User: The target is shikimate kinase from a Dadabacteria bacterium.

Target sequence: MSEKRHIFLAGFMGAGKTSVGRELSRKLQVDFYDLDSEVERARGLSVTEIFAADGEDGFREKETEILEILSQKASPTVISTGGGVVLRQKNRDIMSASGEVFYLKADIDTLWNRVRRKKGRPLLDVKDPRAEFQELFMKRKDIYERLPHVVFTDDMSISEVADKIVGMLK

Starting minibinder: SKKKTIKEAKKLVKKIGDKEAKEAGKEFVKVLKKLSEKEAKFAVKHFKKHLKKAQKTKDYKELLKFLEEFNKFVRQKMMEEEDD

Predicted starting complex, target first:
């Protein structure tokens, strides 16, 4: 197989991975996959149901399994990944061996406003959802910062981000 | 119905014999309200399984772990879902 044919989009929640991924796949005329959706399709269960049955570890194991299957596809694809995919070294190895990984980076306040605004109201009845969001972001930040390609998405449209990635692939 | 599922979950929470697990169970009910009917039914099925085991063994550690991890994960995934 060709060594690096796939494009993986990584980033924290609110980064626009799915929207950018769909636009990028349209521009490149390749198939688009959302990894969480593919895990759900393979199990016949939602991510929430998978977690209820198998726990976080069971979800992460299936996530790696499906990532590996997608990575082995002969034709180039664009794959949007969940925020936790990069945490497992095996997943990073799969992605780097089979494609190019792009970190869609934005300021934490930009990410929070997208997540908060898109849901239409504050998340759940927790004491401080902004603090919970920041805590998770800080736990993952260093791993994201080590990804090989960074796209600063602040002040950029979906189409502009996709165009930037296309330029970086050339 | 989802209303029936929520009512069942509330009854199950009352049966929890451990204070910490019961508080996590109350949070679990709040989380269920954010889920689809199918997801809520599925989550209650597994909650009931863990509760039955905890009642048999008089050990609520696994039930507490299930509730805390599920509640945390669902909150995080709701923030992650529809990531644009």
């Amino acid at each position: 197989m060709s060594e690096k044919r796939h494009i993986f989009l990584a980033g924290f929640m609110g980064a626009g991975k799915t929207s950018v991924g769909r636009e990028l796949s349209r521009k490149l005329q390749v198939d688009f996959y959302d990894l969480d959706s593919e895990v759900e399709r393979a199990r016949g269960l939602s991510v929430t149901e998978i977690f209820a049955a198998d726990g976080e570890d069971g979800f992460r194991e299936k996530e790696t399994e499906i990532l590996e299957i997608l990575s082995q596809k002969a034709s180039p694809t664009v794959i949007s990944t969940g925020g936790g995919v990069v945490l497992r070294q095996k997943n990073r190895d799969i992605m780097s061996a089979s494609g190019e990984v792009f970190y869609l980076k934005a300021d934490i306040d930009t990410l929070w406003n997208r997540v908060r605004r898109k849901k239409g109201r504050p998340l759940l009845d927790v004491k401080d959802p902004r603090a919970e969001f920041q805590e998770l972001f800080m736990k993952r930040k260093d791993i994201y910062e080590r990804l090989p390609h960074v796209v600063f998405t602040d002040d950029m449209s979906i189409s502009e981000v996709a165009d930037k990635i296309v330029g970086m692939l050339k | 119905s989802k209303k029936k599922t929520i009512k069942e979950a509330k009854k199950l929470v009352k049966k929890i014999g451990d204070k910490e697990a019961k508080e996590a169970g109350k949070e679990f009910v709040k989380v269920l309200k954010k889920l689809s009917e199918k997801e809520a039914k599925f989550a209650v099925k597994h909650f009931k399984k863990h509760l039955k085991k905890a009642q048999k063994t008089k050990d609520y550690k696994e039930l507490l772990k299930f509730l805390e991890e599920f509640n945390k994960f669902v909150r995080q995934k709701m923030m992650e879902e529809e990531d644009d």

Expert: All structures and outcomes here are computed predictions, untested by experiment.

User: What does F70S/F73Y/E80L do to the binder?

Expert: It is predicted to bind far worse. Originally, F70 and F73 lie against the target's F51 and its neighbors, while E80 forms a salt bridge with target R140. The variant cannot be placed reliably, so its contacts are unknown. Losing aromatic bulk or that charge pair could each matter.

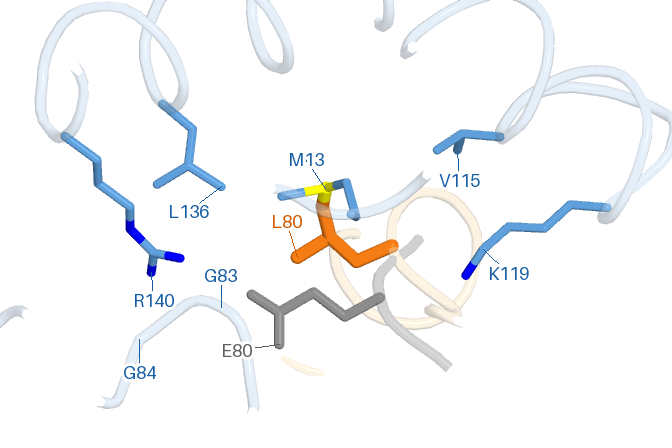
E80L near target M13 and R140, with the old side chain gray, the new one orange and target residues blue. These views use one predicted model apiece and draw its polar contacts as dashes; the text counts only contacts that most of the models share.

User: And E39L/D84A?

Expert: Predicted affinity is much lower. In the binder's third helix, E39 hydrogen-bonds to target S46 and rests against T48 and E49; leucine keeps only the E49 contact. At the binder's tail, A84 loses the hydrogen bond to target S19. Nearby salt bridges also disappear, so the damage may be shared.

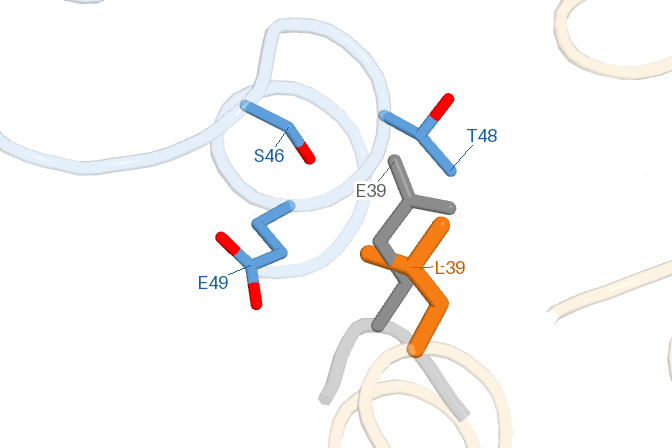
E39L beside target S46, T48 and E49.

User: How about E27D/E39M?

Expert: This variant comes out behind in the prediction. Binder position 27 lies off the interface. Methionine still reaches target S46, T48 and E49 but loses the hydrogen bond, suggesting that filling the space is not enough.

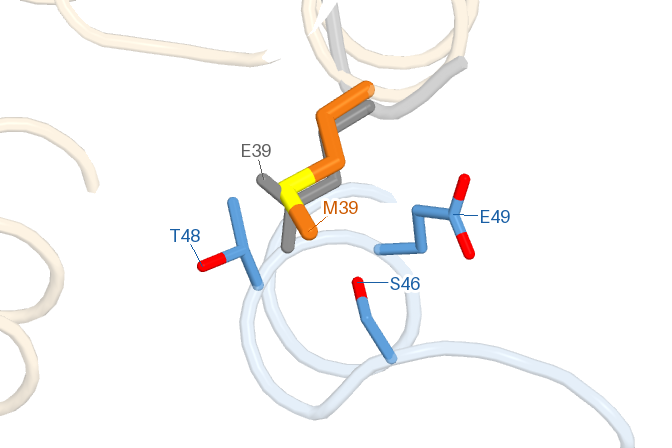
E39M with target S46, T48 and E49.

User: What happens with H46Q/M79Q?

Expert: Predicted binding is essentially unchanged. The binder's Q46 meets target A52 and A53 as histidine does. Q79 keeps target M13 and V115 but trades hydrophobic L123 and F133 for K119, apparently a tolerable exchange. The starting design remains the parent sequence.

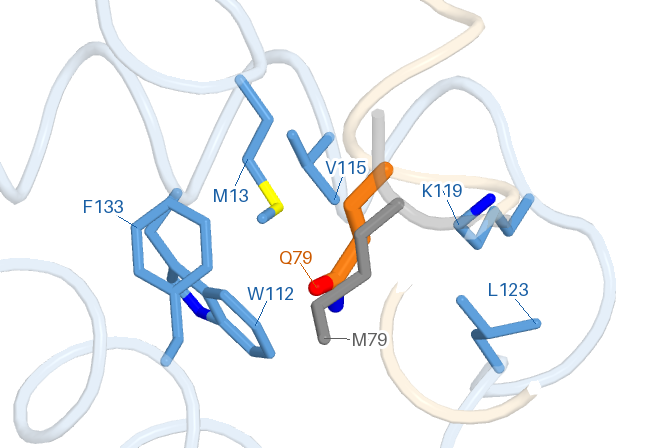
M79Q among target M13, V115, K119, L123 and F133.

User: What about K34A/F66W/D83N?

Expert: It is predicted to improve binding and becomes the parent sequence. In the binder's fourth helix, W66 keeps phenylalanine's contact with target A52 and adds a hydrogen bond to its backbone, which an indole NH allows. A34 newly grazes target P122. N83 retains a hydrogen bond to target G14 but gives up others, along with the K17 salt bridge. The tryptophan may help, though no edit is isolated.

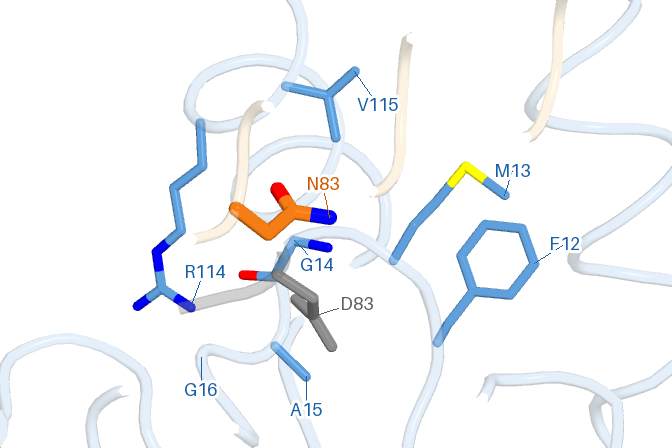
D83N beside target M13, G14, A15 and G16.

User: How does K38R/F42V/E69S fare?

Expert: It comes out ahead in the prediction, and all three edits carry forward. R38 preserves the salt bridge to target E49 and adds a hydrogen bond to G44's backbone. The smaller V42 touches only E49, while S69 sits more firmly against target F51. Binder F73 now reaches target F59, so smaller side chains may let the helices settle closer.

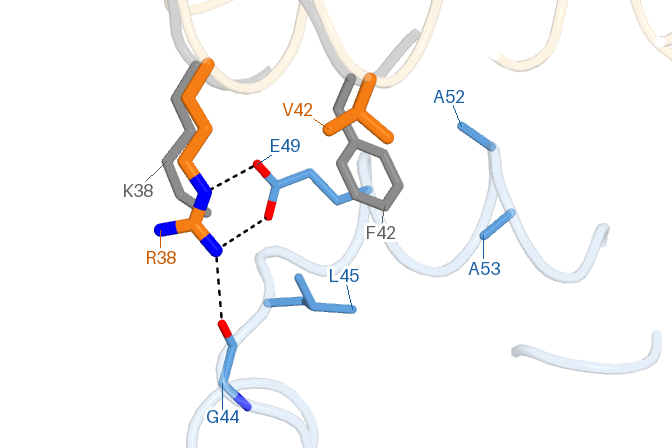
K38R and F42V near target G44, L45 and E49.

User: And W66Y/M78F?

Expert: Predicted affinity stays about level, and the parent sequence stands. Tyrosine, another aromatic donor, also hydrogen-bonds to the backbone of target A52. F78 leans on target L123 just as methionine does.

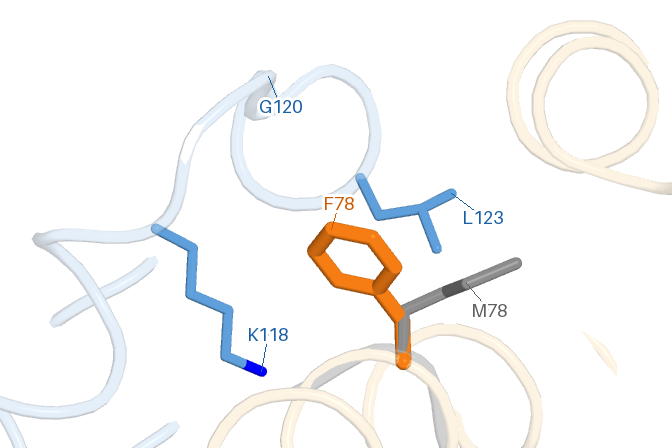
M78F near target K118, G120 and L123.

User: What does L35A/E39K/Q76M do?

Expert: The variant falls far behind in the prediction. A35 no longer reaches target T48, and K39 loses both the hydrogen bond to target S46 and the contact with E49. M76 keeps glutamine's target neighbors, M13 and L136. Binder W66 also loses its hydrogen bond, suggesting a wider disturbance.

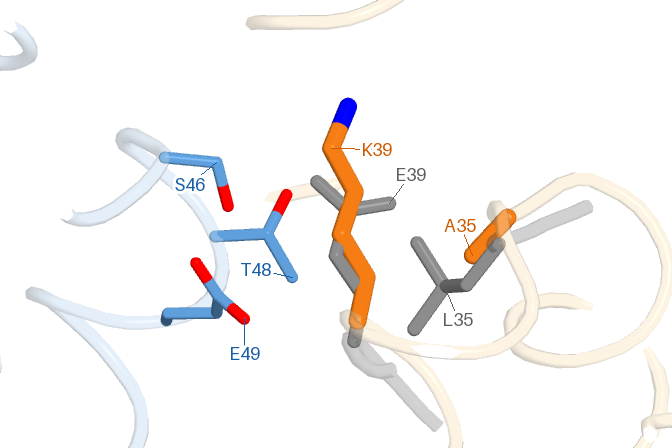
L35A and E39K facing target S46, T48 and E49.

User: What about E39Q/R75H?

Expert: It is predicted to bind worse. Q39 still hydrogen-bonds to target S46 but leaves T48. H75 keeps target V126 while losing L123 and arginine's salt bridge with E132. Either edit could be responsible, but that hydrogen bond alone does not preserve predicted affinity.

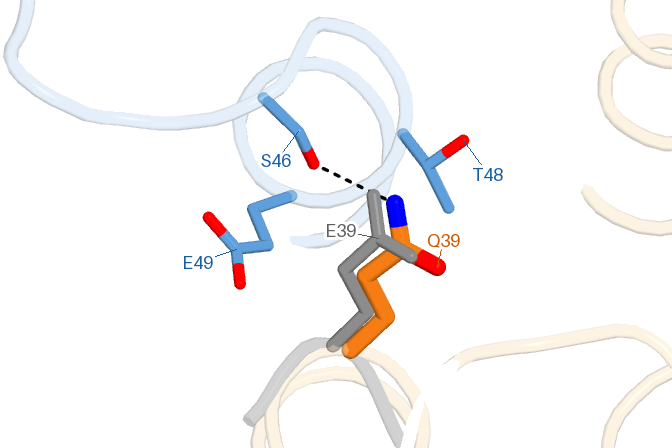
E39Q next to target S46, T48 and E49.

User: And R38Y/N83F?

Expert: Together they are predicted to impair binding severely. Y38 still touches target E49, without the salt bridge or the hydrogen bond to G44. Position 83 shifts from target V115 and K118 to A15, G16 and R114. A bulky ring may suit that glycine-rich loop poorly, though the edits cannot be separated.

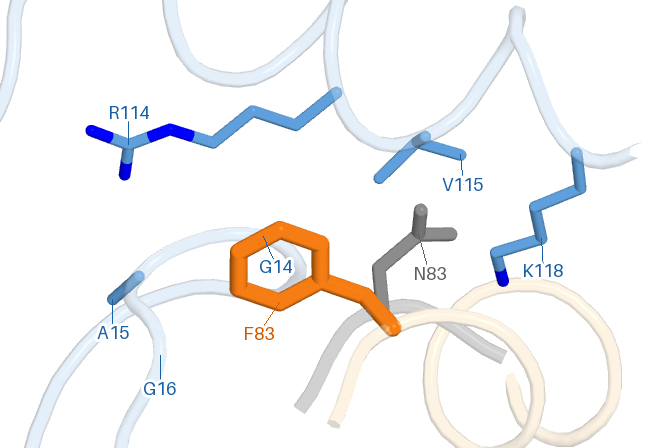
N83F among target A15, G16, R114, V115 and K118.

User: How does Q76E/M78E do?

Expert: Predicted affinity is higher, making this the parent sequence. E76 gains a salt bridge with target R140. Where M78 touches only target L123, E78 also meets R121 and P122, with a backbone hydrogen bond to R121. Binder R75 gains a hydrogen bond to L123's backbone. Acidic residues plausibly suit this arginine-bearing surface.

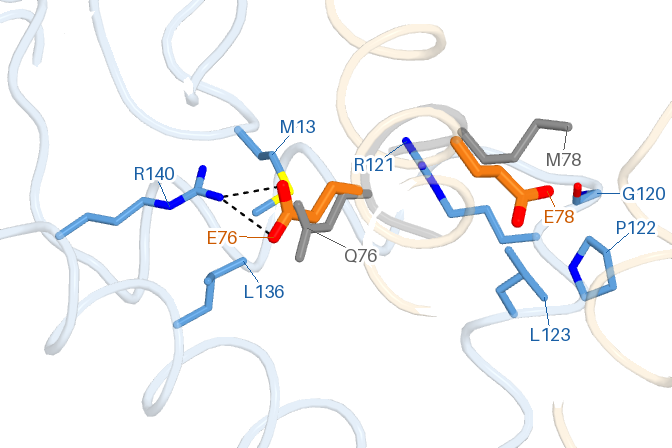
Q76E and M78E with target R121, P122, L123 and R140.

User: What happens with S69V/E78D/M79N?

Expert: It is predicted to bind much worse. V69 only brushes target F51 and E56. D78 forms a salt bridge with target R121 but loses the backbone hydrogen bond and the P122 contact. N79 keeps target M13 while leaving V115, L124 and F133. Since glutamine appears tolerated at 79, lost reach may matter more than polarity.

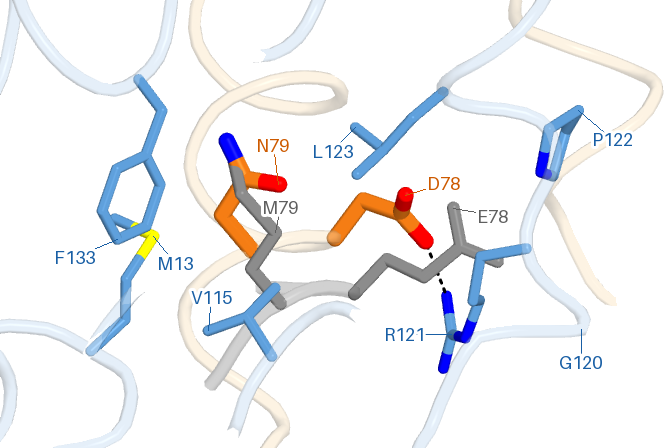
E78D and M79N near target M13, V115, R121 and F133.

User: And H46Q/K48R/E82N?

Expert: The prediction hardly moves, so the parent sequence stays. Q46 again keeps target A52 and A53, and binder position 48 remains outside the interface. N82 retains target K118 but loses the R121 salt bridge, which seems dispensable.

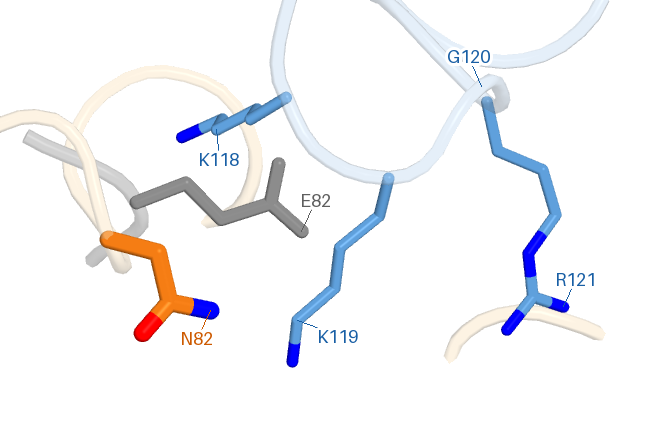
E82N near target K118 and R121.

User: What about T5V/E82N?

Expert: Predicted binding is about the same, and neither edit is kept. Position 5, in the binder's first helix, does not engage the target. N82 again loses target R121, this time hydrogen-bonding to K118, while binder R75 loses its hydrogen bond to target L123.

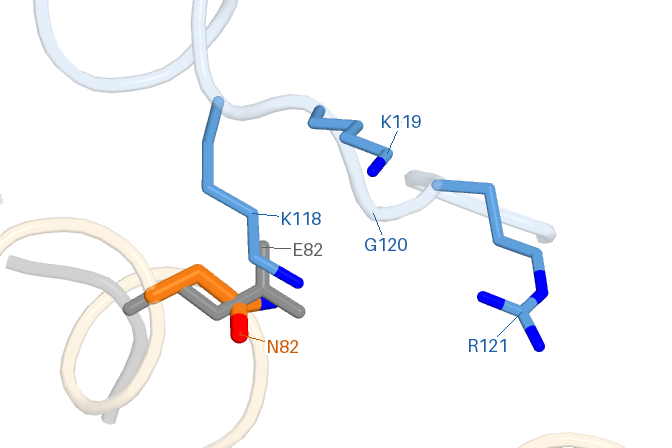
E82N with target K118, K119, G120 and R121.

User: And E27D/R38L?

Expert: This variant is predicted to bind better and becomes the parent sequence. D27 stays off the interface. L38 rests against target E49 without arginine's salt bridge or hydrogen bond to G44, so neither appears essential. Binder E82 gains a hydrogen bond to target K17's backbone, but the contacts do not clearly explain the improvement.

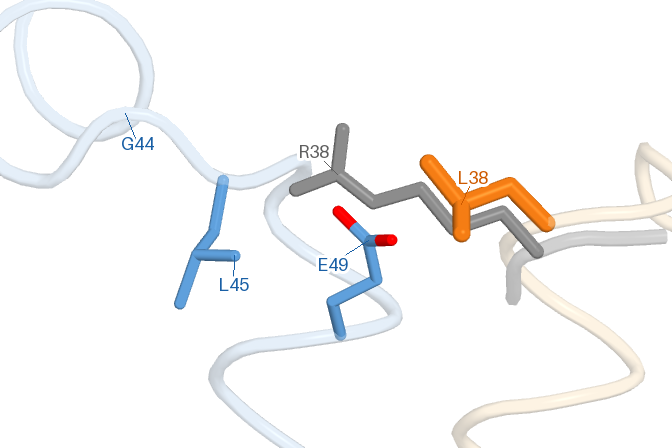
R38L beside target G44, L45 and E49.

User: Which design is best overall, and what does this target want?

Expert: That last variant is best, far ahead of the start in the prediction, with a confidently modelled interface. It carries E27D/K34A/K38L/F42V/F66W/E69S/Q76E/M78E/D83N.

Final sequence: SKKKTIKEAKKLVKKIGDKEAKEAGKDFVKVLKALSELEAKVAVKHFKKHLKKAQKTKDYKELLKWLESFNKFVREKEMEEEND

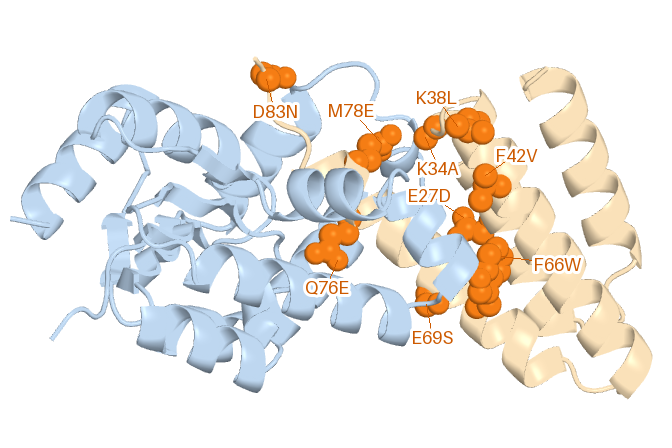
The final complex, with the target pale blue, the binder pale orange and side chains differing from the start as orange spheres.

Against the target's stretch from S46 to F59, the predictions favor glutamate at binder position 39, where every replacement appears in a variant predicted to bind worse. They also favor an aromatic hydrogen-bond donor at 66, with L35, F70 and F73 providing hydrophobic contact. Small residues fit at 42 and 69, and 38 needs no charge.

Further along the binder's fourth helix, the predictions favor R75 against target L123, glutamates at 76 and 78 near target R140 and R121, and a long side chain at 79 reaching target M13 and V115. Binder K77 and E80 pair with target D36 and K17, while 46 and 82 accept neutral polar replacements.

The predictions argue against replacing E39, shrinking 35, 70, 78 or 79, and placing bulky rings at 38 and 83 together. Because every variant combines edits, these preferences are inferences rather than isolated effects.